The target is urease subunit gamma from Corynebacterium glutamicum: MHITPREQEKLMIVVAADLARRRKDRGLKLNHPEAVALITYELIEGARDGRTVADLMSWGSTILTRDDVLEGIPEMIPDIQVEATFDDGTKLVTVHNPIR

Our starting binder is a nanobody, numbered sequentially along its chain: QVQLQESGGGLVQPGGSLRLSCAASGFTIDDYAMSWVRQAPGEGREWVSYIWAGGDSTYYADSVKGRFTIARDNVKNTLYLLMDSLKSDDTAVYYCARSATKSALVLIPGDFGVWGQGTQVTVSS

Folding the sequences together gives this model.
Amino acid sequence: MHITPREQEKLMIVVAADLARRRKDRGLKLNHPEAVALITYELIEGARDGRTVADLMSWGSTILTRDDVLEGIPEMIPDIQVEATFDDGTKLVTVHNPIR
Amino acid sequence: QVQLQESGGGLVQPGGSLRLSCAASGFTIDDYAMSWVRQAPGEGREWVSYIWAGGDSTYYADSVKGRFTIARDNVKNTLYLLMDSLKSDDTAVYYCARSATKSALVLIPGDFGVWGQGTQVTVSS
Repeated sequence: MHITPREQEKLMIVVAADLARRRKDRGLKLNHPEAVALITYELIEGARDGRTVADLMSWGSTILTRDDVLEGIPEMIPDIQVEATFDDGTKLVTVHNPIR
Repeated sequence: QVQLQESGGGLVQPGGSLRLSCAASGFTIDDYAMSWVRQAPGEGREWVSYIWAGGDSTYYADSVKGRFTIARDNVKNTLYLLMDSLKSDDTAVYYCARSATKSALVLIPGDFGVWGQGTQVTVSS
């Protein structure tokens, strides 16, 4: 059985997002890689759940707030672009100012 | 040694076309997200286009949608920007950039770590 580089990246995102979620739940403010992983994970899963690109682009800015992350992190992520698989094909989800 | 070298810039009249090339060495361009970024005189850098690693997913800034096409030739290990319907506002130095890490799933504009020296595009009117 072989795991492609893309499948490996997806698995690492799942693990990183789980860790980020546990830290957030304990009251820790997330750093840059934790915030990116969590947002990316939620967008990918939303696509798998059958949500539309338009819905995810709007909803993606509600996943994390400024209070959830370390100072400076929102400005380091002015946009995030995620390639996700939907029922009708692979599409790009772009979220502007994802941490508000 | 990882390097990016742009070419194909020049002087063109409004409405004209150019093809920019970015020859990559020291790495395989299909393994990384690649981008074109431009900088007009006295301005900051402006994101123009991205192409994802290992795929044909692309993004374009609104200012260039429908006029510019990003493309990748894995045999020549070269990135292209095909520019049509050029306007005076397109006058800038155009840079080729590679993402800092291999990523097929996510792009963040600030994460590009390898840059070329740039090629000048001038649209005169």

Every structure and binding outcome here is a computer prediction rather than a measurement.

## Mutant 1: Y50S/A104V

We begin with Y50S/A104V, and predicted binding is improved. In the binder's CDR3 loop, A104 only grazes target R6 and E9, whereas valine rests against both and hydrogen bonds to them through its backbone. In CDR2, Y50S gives up a faint contact with target Q81. Elsewhere, binder Y59 gains a hydrogen bond to target E83, and binder P109 meets Q81. We cannot credit either mutation alone, and both go forward into the parent sequence, our best so far.

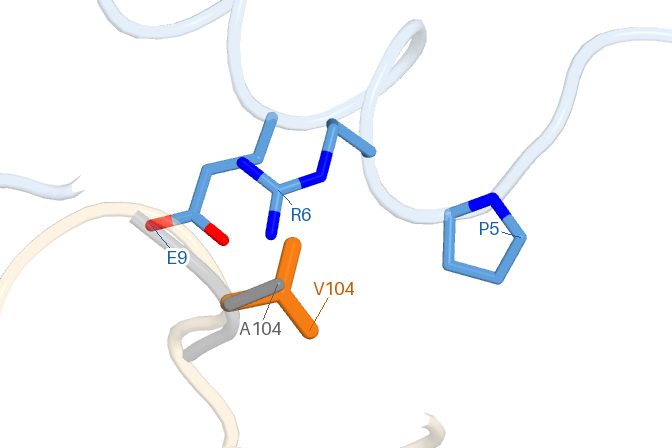
A104V beside target P5, R6 and E9, with the old side chain gray, the new one orange and target residues blue. Only one of the repeated predictions is pictured each time, with dashes for its possible hydrogen bonds; the text goes by what most predictions agree on, which may be fewer bonds.

## Mutant 2: L105F

With L105F, predicted binding is essentially unchanged. Leucine lies against the target's helical residues R6, E9 and K10. Phenylalanine also reaches I13 and I44, keeping the backbone hydrogen bond to target E83. The extra contact brings no clear benefit, so leucine stays.

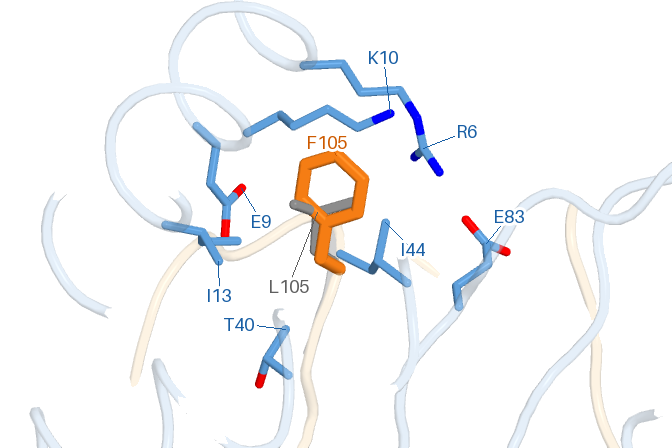
L105F among target R6, E9, K10, I13 and I44.

## Mutant 3: W52F/L105F

W52F/L105F is expected to hurt. The CDR2 tryptophan spans Q81, E83 and L92 on the target's strands, while the smaller ring holds only L92. Binder V104 also loses its bond to target R6. Since L105F alone is neutral, suspicion falls on W52F.

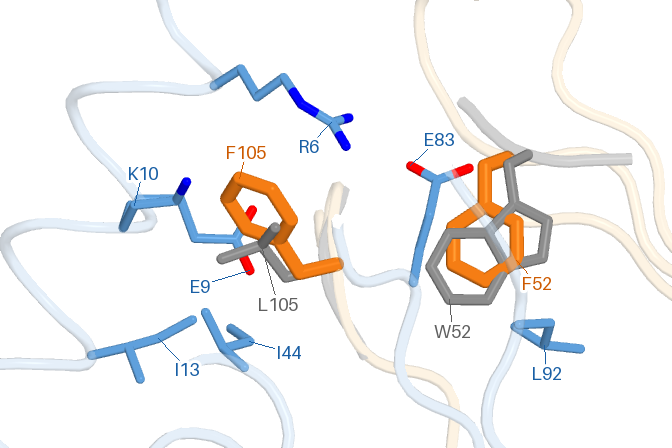
W52F and L105F with target residues including R6, K10, E83 and L92.

## Mutant 4: L105Y

The L105Y mutant is predicted to bind more tightly. Like phenylalanine, tyrosine extends leucine's reach to target I13 and I44, but it also hydrogen bonds to the backbone of target R6. The two rings differ only by a hydroxyl, so that bond plausibly explains the gain. Y105 joins the parent sequence.

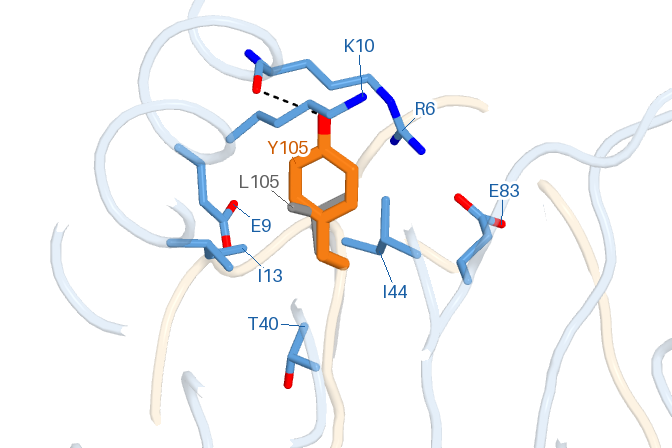
L105Y surrounded by target R6, E9, K10, I13 and I44.

## Mutant 5: G54Y

Back in CDR2, G54Y is computed to be unfavorable. Glycine has no stable partner, and tyrosine finds target P5. However, binder W47 loses target Q81, and binder I108 loses target V36. Perhaps the added bulk shifts how the nanobody sits.

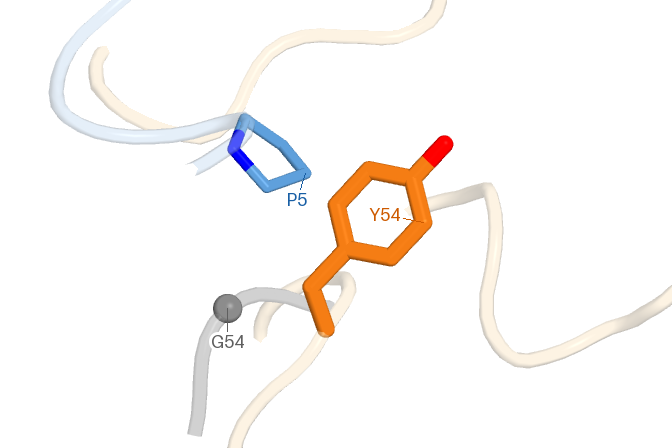
G54Y next to target P5.

## Mutant 6: W52Y

W52Y gives a far poorer predicted binder. Tyrosine retains the contacts with target E83 and L92 and even adds a hydrogen bond to Q81, while binder I108 parts from target V36. A new polar bond apparently cannot replace tryptophan's broad ring, though the contacts hardly explain so large a drop.

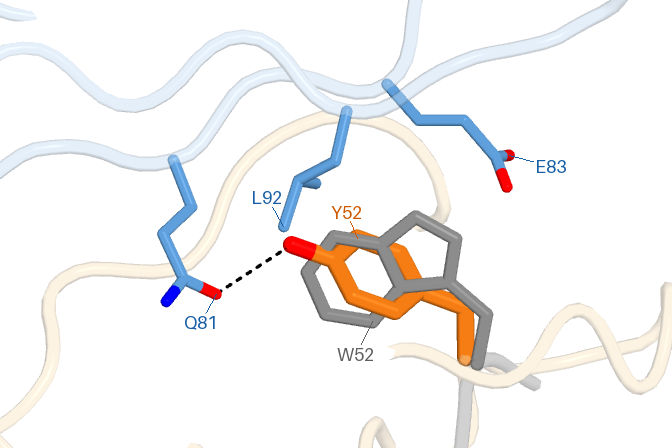
W52Y facing target Q81, E83 and L92.

## Mutant 7: V104I/L107V

V104I/L107V is computed to be about neutral. Isoleucine at 104 adds contact with target P5 but drops the backbone bond to R6. Position 107 pairs with target Q81 backbone to backbone, which either residue can do. We keep the parent sequence.

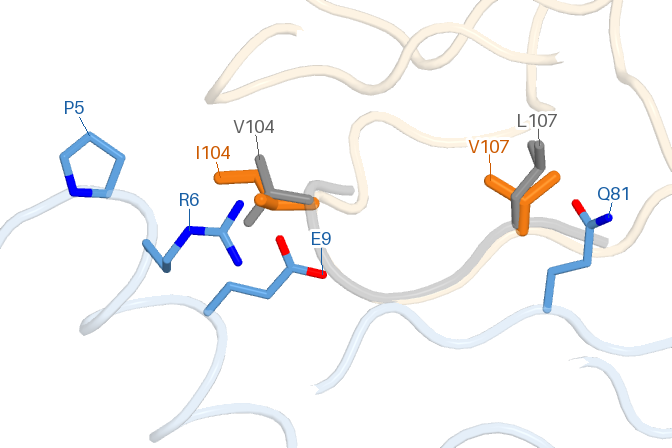
V104I and L107V with target P5, R6, E9 and Q81.

## Mutant 8: V104S/I108V

With V104S/I108V, predicted binding is reduced. Serine preserves valine's contacts and adds a side-chain hydrogen bond to target E9. The shortened residue at 108 trades target V36 for I77. Losing that hydrophobic contact with V36 may be the cost, but the pair does not isolate it.

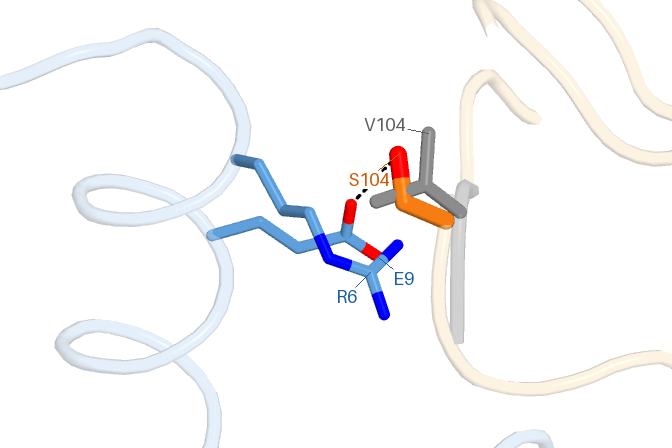
V104S alongside target R6 and E9.

## Mutant 9: V104S/Y105F

V104S/Y105F leaves predicted binding about where it is. Phenylalanine keeps the ring contacts but loses the hydroxyl's bond to target R6, while serine makes the same contacts as valine. Given tyrosine's earlier advantage, serine may be compensating, although its contacts do not show how. Neither mutation is carried forward.

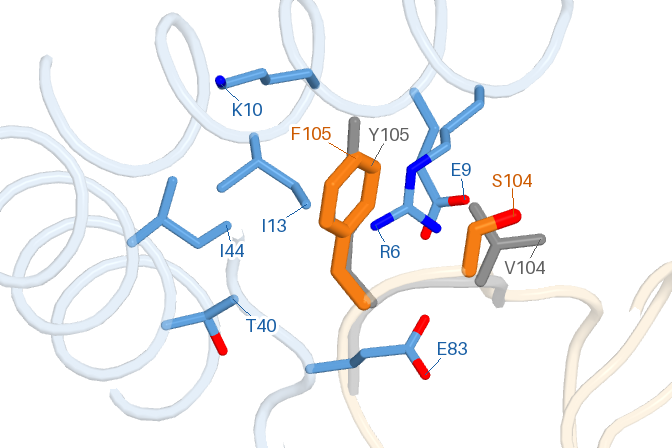
V104S and Y105F near target R6, E9, K10, I13 and I44.

## Mutant 10: Y59I

Y59I is expected to hurt badly. This CDR2 tyrosine hydrogen bonds to target E83 and leans against E83, K91 and L92. Isoleucine touches target Q81 and L92, but has no hydroxyl to offer E83. That loss probably matters, and binder V104 also gives up its bond to target R6.

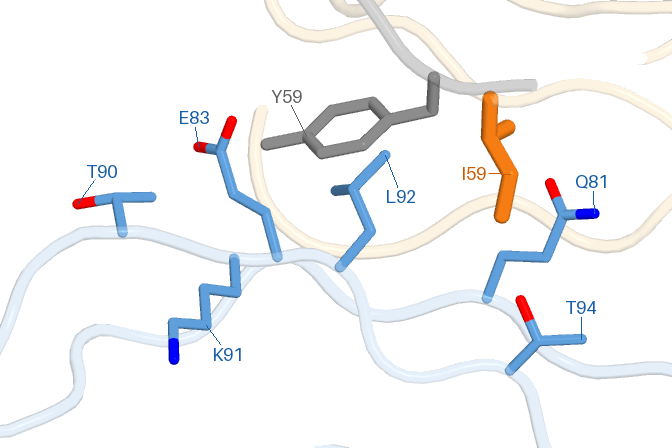
Y59I opposite target Q81, E83, K91 and L92.

## Mutant 11: I108K

The I108K mutant is predicted to bind far more weakly. Isoleucine sits against the target's nonpolar V36, where burying a charge would probably be costly. The mutant cannot be placed reliably on the target, so we cannot say what lysine touches.

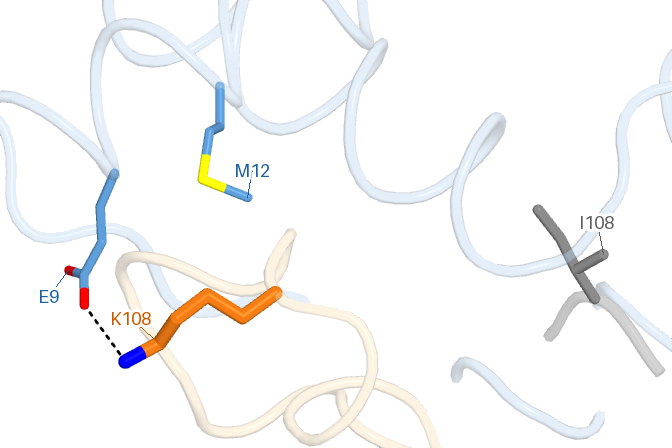
I108K, with the old binder overlaid on the new pose and target E9 and M12 drawn.

## Mutant 12: V104Y/I108Y

V104Y/I108Y is computed to be strongly unfavorable. Binder Y104 reaches target P5 but loses the backbone bond to R6, and binder Y108 touches target H32 and I80 as well as V36. Meanwhile, binder S57 loses its bond to target E83, and binder V106 leaves V36. Two large rings may crowd the interface, though we cannot divide the blame.

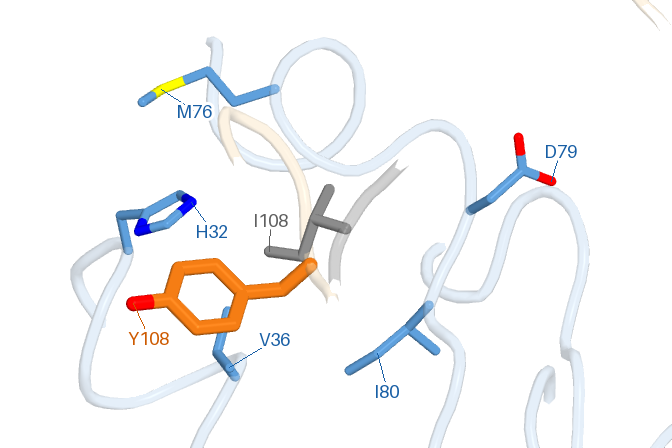
I108Y amid target H32, V36, M76, D79 and I80.

## Mutant 13: W52F

On its own, W52F makes a poorer predicted binder. Phenylalanine still meets target E83 and L92, and binder A53 gains a backbone bond to target R6. Yet binder V104 loses its bonds to target R6 and E9, and binder V106 slips off target V36. This suggests that tryptophan helps position CDR3 on the target.

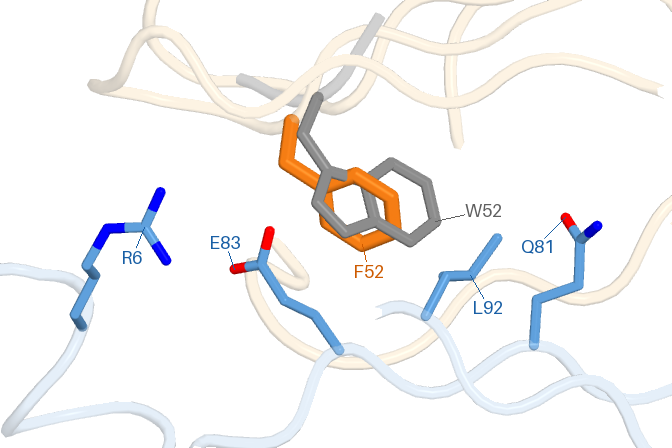
W52F with target R6, Q81, E83 and L92.

## Mutant 14: Y105S/P109W

With Y105S/P109W, predicted binding is sharply reduced. Serine removes the ring lying against the target's helices, and bulky tryptophan replaces a rigid proline beside target D79 and Q81. Either could be disruptive, but the modelled arrangement is too uncertain to tell us.

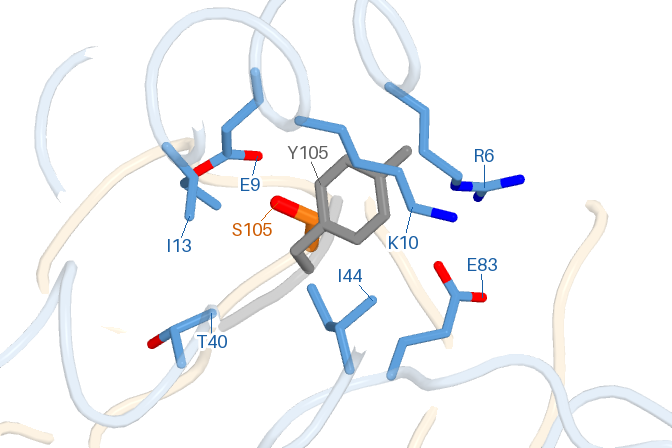
Y105S with target R6, E9, K10, I13 and I44.

## Mutant 15: V104T

V104T is expected to help. Threonine resembles valine in shape, with a hydroxyl replacing one methyl. It keeps the backbone bonds to target R6 and E9, and exchanges simple contact with R6 for side-chain hydrogen bonds to both. A compact polar group seems to suit this charged pair, and we keep it.

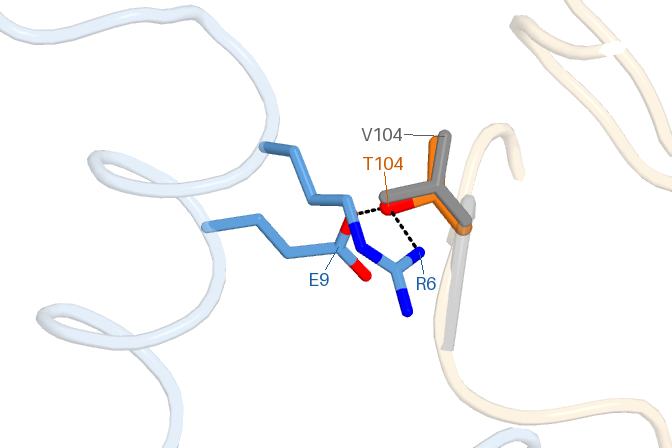
V104T beside target R6 and E9.

## What this target wants

The best design carries Y50S/A104T/L105Y: QVQLQESGGGLVQPGGSLRLSCAASGFTIDDYAMSWVRQAPGEGREWVSSIWAGGDSTYYADSVKGRFTIARDNVKNTLYLLMDSLKSDDTAVYYCARSATKSTYVLIPGDFGVWGQGTQVTVSS

It is a far better predicted binder than the start, with moderate confidence in its modelled interface.

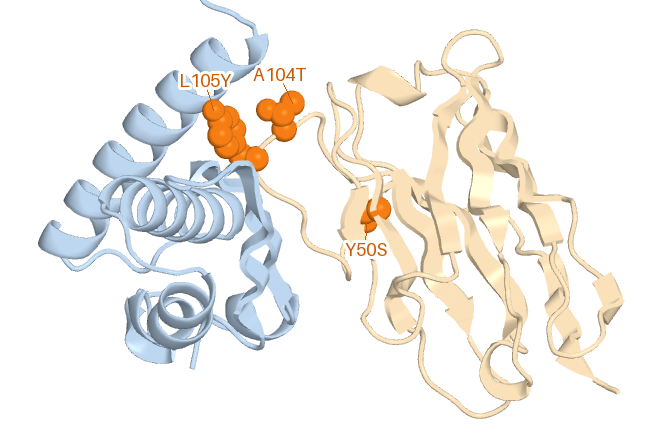
The whole final complex, with the target pale blue, the binder pale orange and side chains that differ from the start as orange spheres.

Against the target's helices, the predictions favor a small hydrogen-bonding threonine at binder position 104, with neighboring S103 also engaging target E9. At 105 they favor tyrosine, whose ring reaches target I13 and I44 while its hydroxyl bonds to the backbone of R6.

Along the target's strands, they favor the binder's broad W52 and the hydroxyls of S57 and Y59, both bonded to target E83. The backbones of binder residues 105 and 107 pair with target E83 and Q81, while binder V106, I108 and P109 supply compact nonpolar surface.

The predictions argue against smaller rings at binder position 52, tyrosine at 54, isoleucine at 59 and lysine at 108. Less directly, paired mutations caution against resizing 108, or shrinking 105 while enlarging 109. Overall, they favor hydroxyls that find partners while preserving the existing fit, rather than extra contact for its own sake.